Researcher: The target is DNA gyrase inhibitory protein from Gammaproteobacteria, possibly a single domain of it: MNYEIKQEEKRTVAGFHLVGPWEQTVKKGFEQLMMWVDSKNIVPKEWVAVYYDNPDETPAEKLRCDTVVTVPGYFTLPENSEGVILTEITGGQYAVAGSSCSR

The starting binder is a nanobody, numbered sequentially rather than by an antibody scheme: QVQLQESGGGLVQAGGSLRLSCAASGRTYLIIYMGWFRQAPGKEREFVAAINWFSGSTNYADSVKGRFTISRDNAKNTVYLQMNSLKPEDTAVYYCAAEGGEILGERLAYWGQGTQVTVSS

Predicted complex (target, then binder):
């Protein structure tokens, strides 16, 4: 298994959108994400945080982020996936680590 | 705004062990993955091991599987690399790295300054 930095054009992701201080919301978001993926028996490939604001220029209570996992393009949300967003992210360089071993 | 500080490198005889540490400070909530890369003289930097900060899932390069173990202490914002059964080909500068996702299309990657590991035959 290789851990590499590469550029991706598009990826389908599922997870949570959060607003508020990132010191609080990023941890909460990934905790919610862990619970959701476990409850739906999803095997995540890549965990991603997407940050939409500059924390030096945006008040903490307005900071936006997504805490998500990558899913196949054919993925649809299971029933009882309240609050889960399903969307695409584009561009940028990411460190990618693949693992079939959850935890 | 994440700073990484490695420690634990040194000189060891083949077959020996070393434990590397990497302490993170600053905006540590940005960290999703932490891990280790290494670079021997005249070679490309190569992946060694990584751990998902939240799930605890680990990944290893084939060349170190069974010999190296990565672990974390989230309370101390620290990852460790236990290196056992060291070989001369493990000689390299070892770099701690952290990956935190993307802000406005810009990669969030942080690197330490490196620590030398030398394995003598």
């Amino acid at each position: 298994m290789n851990y590499e930095i590469k550029q991706e054009e598009k990826r389908t992701v599922a997870g949570f959108h959060l607003v508020g201080p990132w010191e609080q919301t990023v941890k909460k978001g990934f905790e919610q994400l862990m619970m959701w993926v476990d409850s739906k028996n999803i095997v995540p490939k890549e965990w991603v945080a997407v940050y939409y604001d500059n924390p030096d220029e945006t008040p903490a209570e307005k900071l936006r982020c997504d805490t998500v996992v990558t899913v196949p393009g054919y993925f649809t949300l299971p029933e009882n996936s309240e609050g889960v967003i399903l969307t695409e992210i584009t561009g940028g360089q990411y460190a990618v680590a693949g693992s079939s071993c959850s935890r | 705004q994440v700073q990484l500080q490695e420690s634990g490198g040194g000189l060891v005889q083949a077959g020996g062990s070393l434990r590397l540490s990497c302490a993170a400070s600053g905006r540590t909530y940005l960290i999703i993955y932490m891990g280790w890369f290494r670079q021997a003289p005249g070679k490309e930097r190569e992946f060694v091991a990584a751990i998902n900060w939240f799930s605890g899932s680990t990944n290893y390069a084939d060349s170190v599987k069974g010999r190296f173990t990565i672990s974390r202490d989230n309370a101390k914002n620290t990852v460790y690399l236990q290196m056992n059964s060291l070989k001369p080909e493990d000689t390299a500068v070892y770099y701690c790295a952290a990956e935190g996702g993307e802000i406005l299309g810009e990669r969030l990657a942080y690197w330490g300054q490196g620590t030398q590991v030398t394995v003598s035959s």

Where does it sit?

Modeller: Its CDR3 backbone pairs with the target strand carrying Ala49 and Tyr51. CDR1 and CDR2 cover the target's Trp22, Phe30 and Trp47, and binder Arg27 forms a salt bridge with target Asp56. Every structure and outcome here is a computed prediction, untested by experiment.

Researcher: What does p.Arg107Lys do in CDR3?

Modeller: The arginine only grazes target Gln93. The design ranks level with the start, which remains the reference. The binder moves and lysine brushes target Tyr94, so one marginal contact seems to replace another.

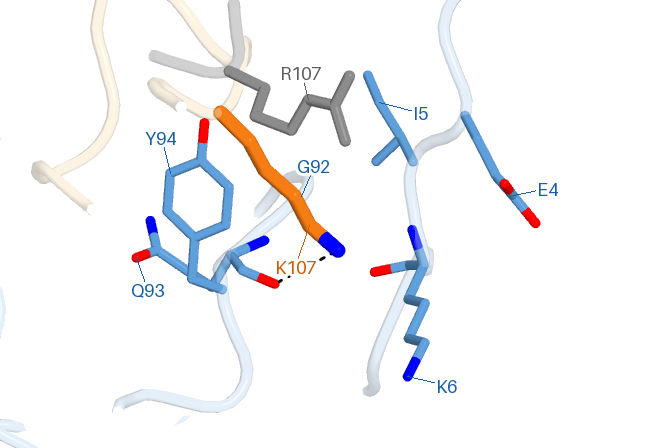
The p.Arg107Lys swap near target Gln93 and Tyr94, with the old side chain gray, the new one orange and target residues blue. These views use one predicted model apiece and draw its polar contacts as dashes; the text counts only contacts that most of the models share.

Researcher: And p.Glu102Ile, in the same loop?

Modeller: Glu102 hydrogen-bonds backbone to backbone with target Ala49 and Tyr51. The swap ranks higher and becomes the reference. In an adjusted pose, isoleucine keeps those bonds and rests against target Val48 and Val50. A branched hydrocarbon probably suits these valines better than a carboxylate does.

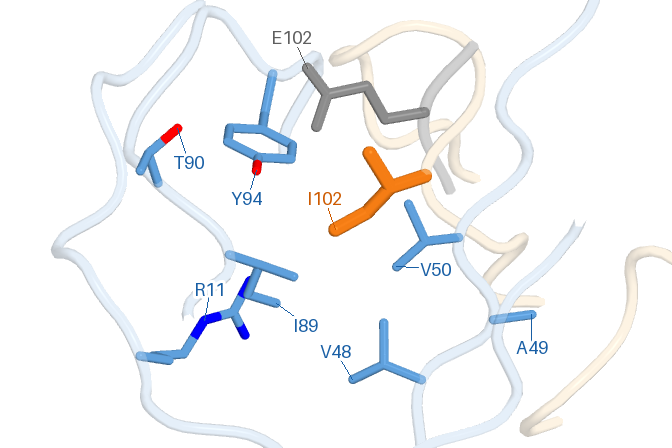
The p.Glu102Ile swap beside target Val48, Ala49 and Val50.

Researcher: What about p.Leu30Phe in CDR1?

Modeller: Leu30 leans on target Tyr51. This is a predicted gain, and it is carried forward. Phenylalanine reaches target Trp22 as well, plausibly because its broad ring can span both aromatics. As the binder resettles, its Ile103 also meets Trp22, and its Ser55 meets target Trp47.

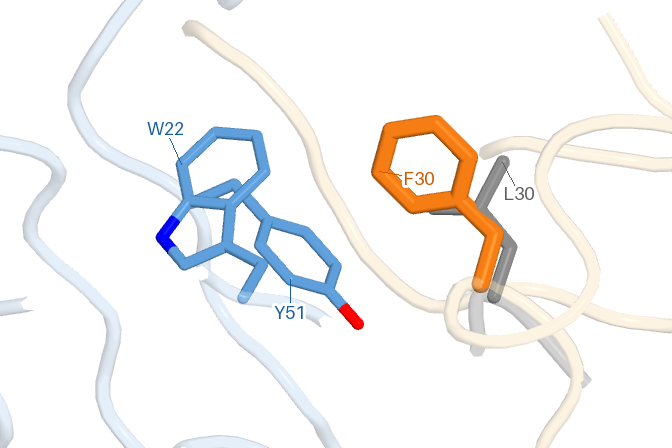
The p.Leu30Phe swap with target Trp22 and Tyr51.

Researcher: How does p.Ile32Leu fare?

Modeller: Ile32 nestles among target Phe30, Trp47, Val48 and Ala49. The prediction hardly changes, so isoleucine stays. Leucine loses Ala49, while the repositioned binder gains some contacts elsewhere and sheds another. This hydrophobic patch appears to accept either shape.

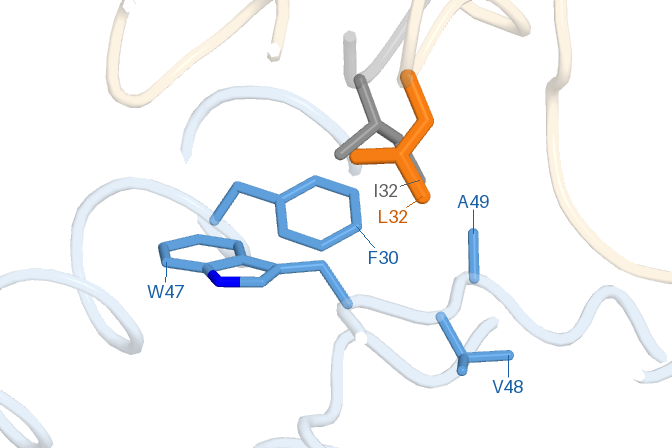
The p.Ile32Leu swap among target Phe30, Trp47, Val48 and Ala49.

Researcher: What happens with p.Tyr29Ile?

Modeller: Tyr29 lies against Trp22 and Glu23 in a target helix. The design comes out behind in the prediction. Isoleucine retains only Glu23, and the altered pose costs other contacts, including binder Arg27 with target Pro55. The shorter side chain probably cannot cover the tryptophan as a ring does.

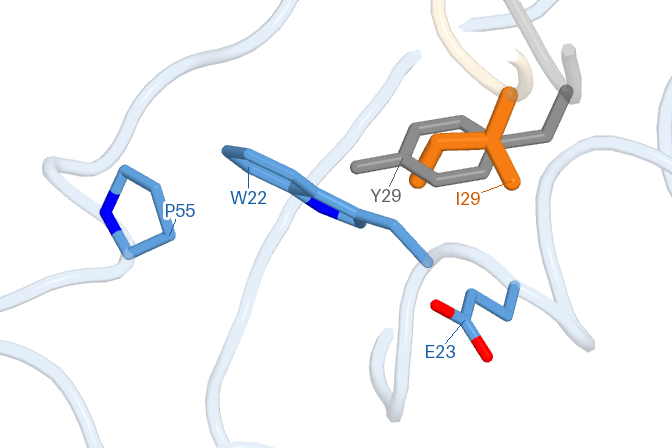
The p.Tyr29Ile swap near target Trp22, Glu23 and Pro55.

Researcher: And p.Tyr29Gly?

Modeller: That removes the same ring from Trp22 and Glu23, and it ranks far lower. Glycine merely skims target Val26. The binder moves, and its Arg27 leaves target Pro55 and Asp56 for a salt bridge with Glu23. Together, these swaps suggest that bulk here holds CDR1 in place.

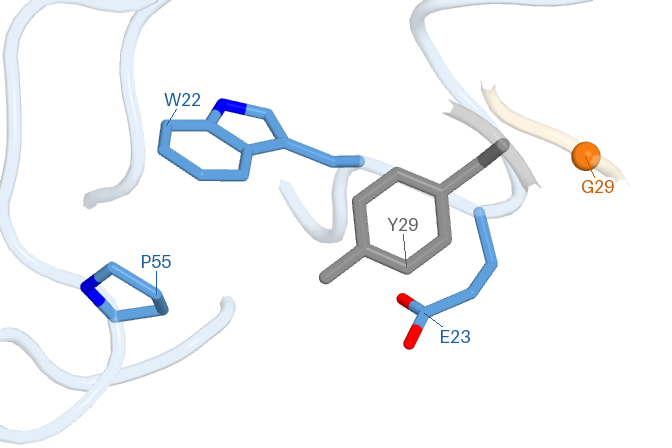
The p.Tyr29Gly swap near target Trp22, Glu23 and Pro55.

Researcher: What does p.Ile102Asn give?

Modeller: In the reference, Ile102 touches target Val48 and bonds through its backbone to Ala49 and Tyr51. The swap is a large predicted loss. Asparagine preserves the bonds but loses Val48. Like the original glutamate, it is polar, so the advantage seems to lie in a nonpolar side chain.

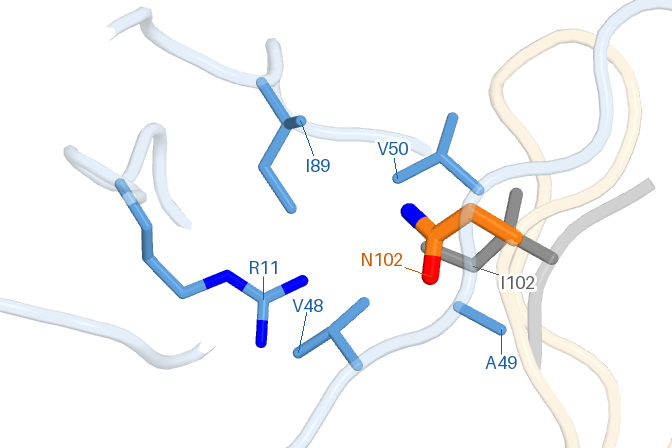
The p.Ile102Asn swap beside target Val48, Ala49 and Val50.

Researcher: Next door, what about p.Gly101Arg?

Modeller: Gly101 makes only glancing contact with target Ala49. The design underperforms badly in silico. The prediction cannot place this binder reliably, so its contacts are unknown. There may be no room for arginine, or the loop may need glycine's flexibility.

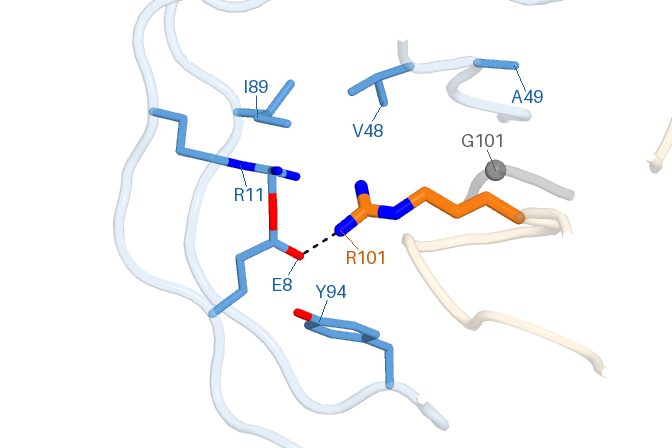
The p.Gly101Arg swap near target Arg11, Val48 and Ala49.

Researcher: How about p.Leu104Pro?

Modeller: Leu104 forms a backbone hydrogen bond with target Tyr51 and sits against Tyr52 and Asp53. The design scores far below the reference. Proline keeps only Tyr52, and in the changed pose binder Ile103 leaves target Trp22 and Tyr51. Proline has no amide hydrogen to donate, and its rigid ring probably distorts the neighbouring backbone.

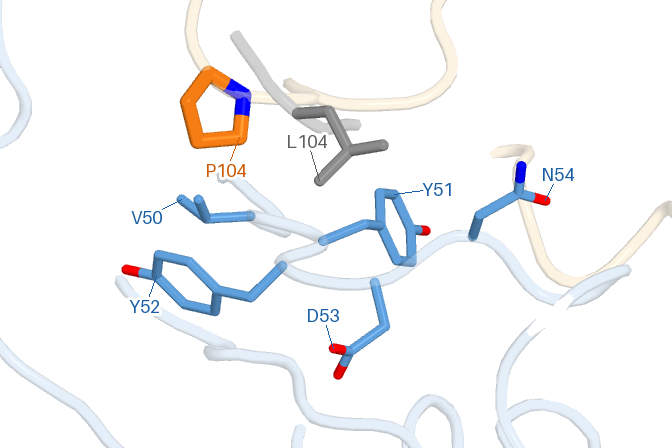
The p.Leu104Pro swap along target Tyr51, Tyr52 and Asp53.

Researcher: What does p.Glu99Tyr do?

Modeller: Glu99, in CDR3, lies close to target Glu46, another negative charge. The swap comes out far ahead in the prediction and becomes the reference. Tyrosine itself makes no lasting target contact, but the binder reseats. Its Gly100 gains a backbone bond with target Ala49, Tyr29 reaches target Val26, and Phe54 reaches target Lys27, though Ile32 leaves target Val48. Relief of charge repulsion is a likely cause, although the ring might also shape the loop.

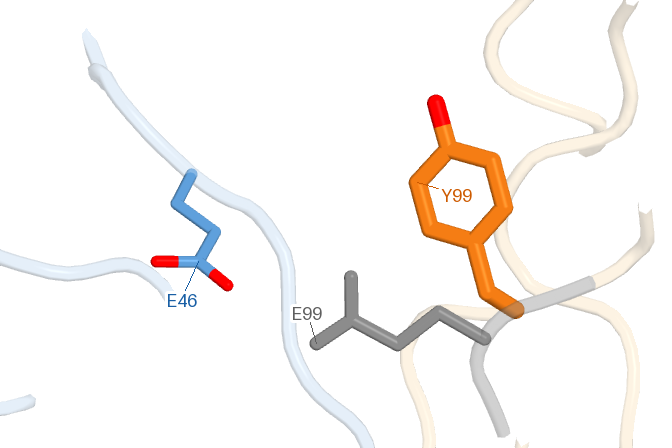
The p.Glu99Tyr swap near target Glu46.

Researcher: With that in place, what about reverting position 30 through p.Phe30Leu?

Modeller: Binder Phe30 spans target Trp22 and Tyr51. The reversion ranks lower, so phenylalanine stays. Leucine holds only Tyr51, which supports the idea that reaching Trp22 matters.

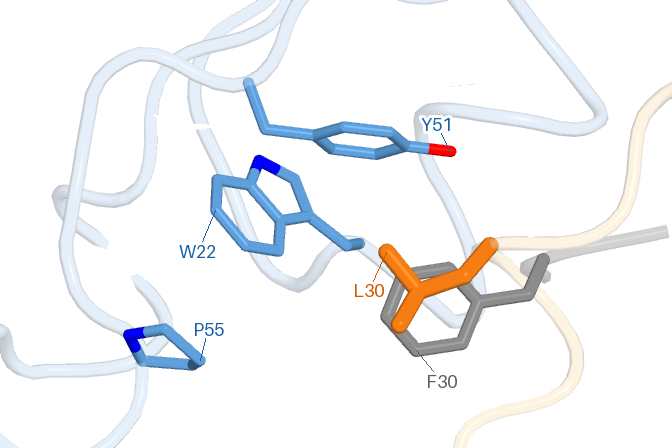
The p.Phe30Leu swap near target Trp22, Tyr51 and Pro55.

Researcher: And p.Tyr33Asn?

Modeller: Tyr33 rests on target Trp47 and hydrogen-bonds to its backbone. The result is a predicted loss. Asparagine scarcely reaches Trp47, and new contacts elsewhere do not compensate. Although it can form hydrogen bonds, it is probably too short to do tyrosine's job.

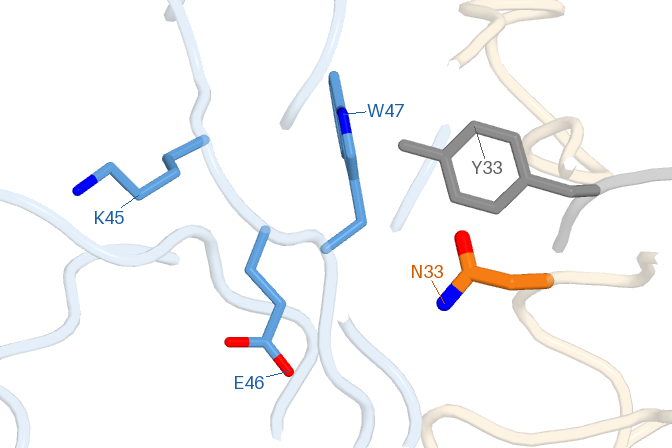
The p.Tyr33Asn swap beside target Lys45, Glu46 and Trp47.

Researcher: What comes of p.Leu104Gly?

Modeller: Leu104 still bonds to target Tyr51 and touches Tyr52 and Asp53. The design ranks about even, and leucine is kept. Glycine only brushes Tyr51, and binder Ile103 loses target Trp22, while binder Arg107 gains a salt bridge with target Glu46. Leucine's contacts therefore look dispensable here. Proline's cost may owe more to its rigidity, though it was compared with an earlier reference.

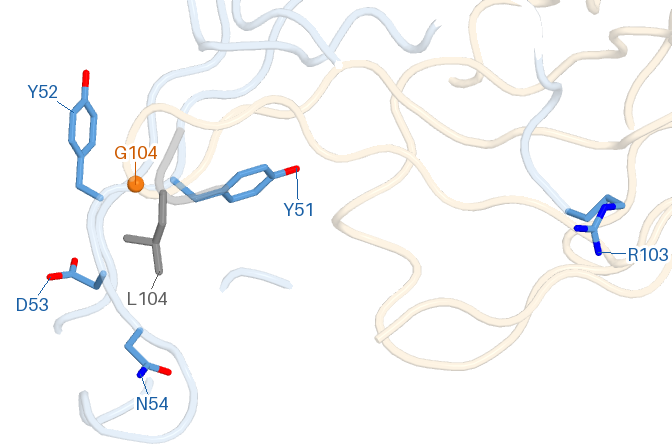
The p.Leu104Gly swap along target Tyr51, Tyr52 and Asp53.

Researcher: How does p.Arg107Asn compare?

Modeller: Arg107 now touches target Gly91 and bonds to its backbone, but lies near the like-charged target Arg11. The prediction is essentially unchanged, and arginine stays. The binder moves and asparagine settles against target Tyr94. As with lysine, this suggests a tolerant position.

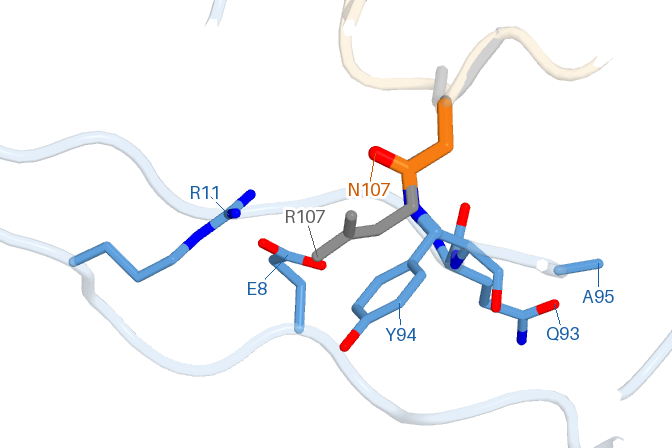
The p.Arg107Asn swap near target Arg11, Gln93 and Tyr94, with the old binder laid onto the new pose.

Researcher: What does p.Gly101Arg do in the present reference?

Modeller: Here the glycine lightly touches target Ala49 and Tyr51. The design scores far below the reference, again without a trustworthy placement. Binder residues 100 and 102 both bond to the target strand, so a bulky residue between them plausibly disrupts the pairing.

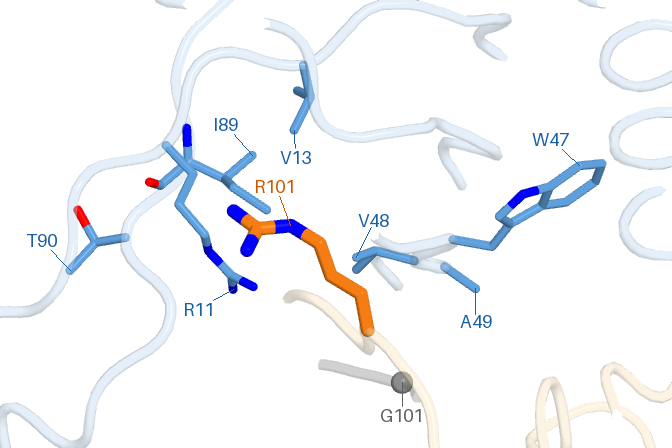
The p.Gly101Arg swap near target Arg11, Val48 and Ala49, with the variant laid onto the earlier design's pose.

Researcher: And p.Glu106Gln?

Modeller: Glu106 is just within reach of target Gln93. There is no clear predicted gain or loss, so the reference stands. Glutamine has no persistent target contact. Unlike Glu99, this acid has no evident like-charged target neighbour, which may be why neutralizing it matters little.

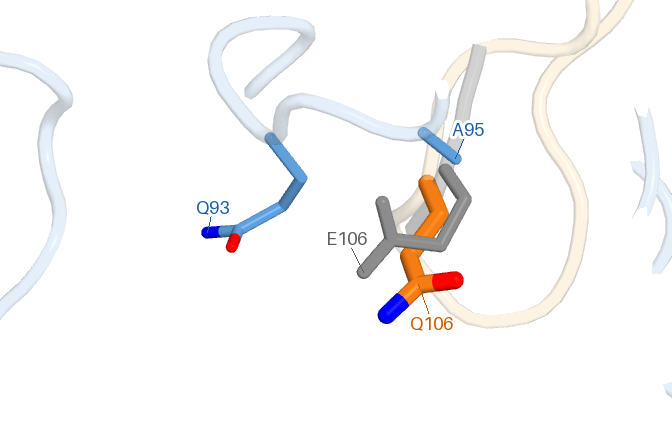
The p.Glu106Gln swap near target Gln93 and Ala95.

Researcher: In CDR2, what about p.Ser55Phe?

Modeller: Ser55 touches target Trp47. The design ranks alongside the reference and is not adopted. Phenylalanine adds target Phe30 and Met34, but the binder moves and its Ile103 loses target Trp22. These changes may offset each other, so more hydrophobic contact need not mean a higher rank.

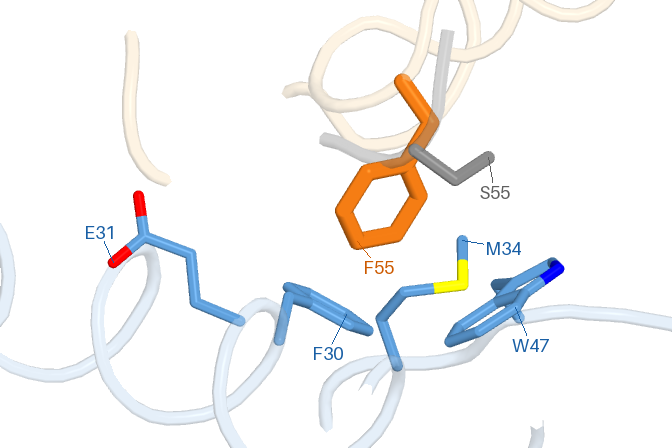
The p.Ser55Phe swap among target Phe30, Met34 and Trp47.

Researcher: And p.Phe54Asn beside it?

Modeller: Phe54 lies against Lys27 and Phe30 in a target helix. The swap underperforms by a wide margin in silico. Asparagine keeps only Phe30, and in the altered pose binder Gly100 loses its bond with target Ala49. A small polar group probably covers this surface poorly, with effects that reach CDR3.

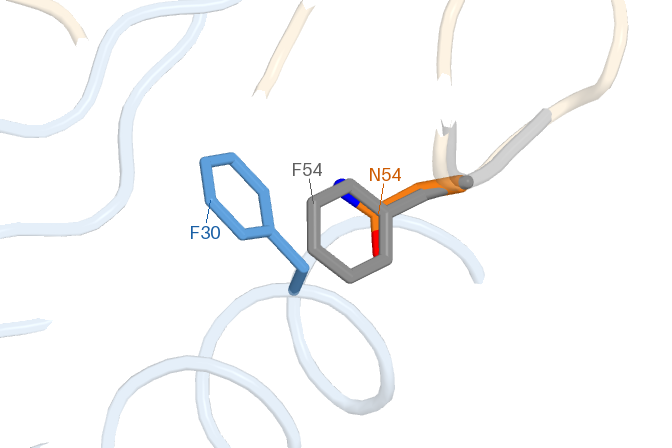
The p.Phe54Asn swap at target Phe30, with the old binder laid onto the new pose.

Researcher: Which design is best overall?

Modeller: The one carrying p.Leu30Phe, p.Glu99Tyr and p.Glu102Ile. It ranks far above the start, with a confidently predicted interface: QVQLQESGGGLVQAGGSLRLSCAASGRTYFIIYMGWFRQAPGKEREFVAAINWFSGSTNYADSVKGRFTISRDNAKNTVYLQMNSLKPEDTAVYYCAAYGGIILGERLAYWGQGTQVTVSS

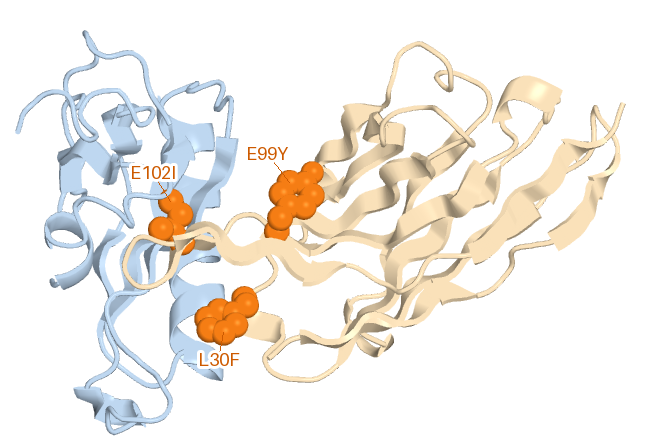
The whole final complex, with the target pale blue, the binder pale orange and side chains that differ from the start as orange spheres.

Researcher: So what does this target want from a binder?

Modeller: The predictions favor a CDR3 that pairs its backbone with target Ala49 and Tyr51, with glycine at binder position 101 and a nonpolar side chain such as isoleucine at 102, against target Val48. They also favor aromatic rings on the binder: Tyr29 and Phe30 around target Trp22, Tyr33 on target Trp47, and Phe54 against target Lys27 and Phe30. At binder position 99, near target Glu46, uncharged tyrosine is much preferred to glutamate.

Binder positions 32, 55, 106 and 107 tolerate the swaps tried, and 104 tolerates glycine. What the predictions disfavor is shrinking those aromatic residues, an acid at 99, a polar side chain at 102, arginine at 101 and proline at 104.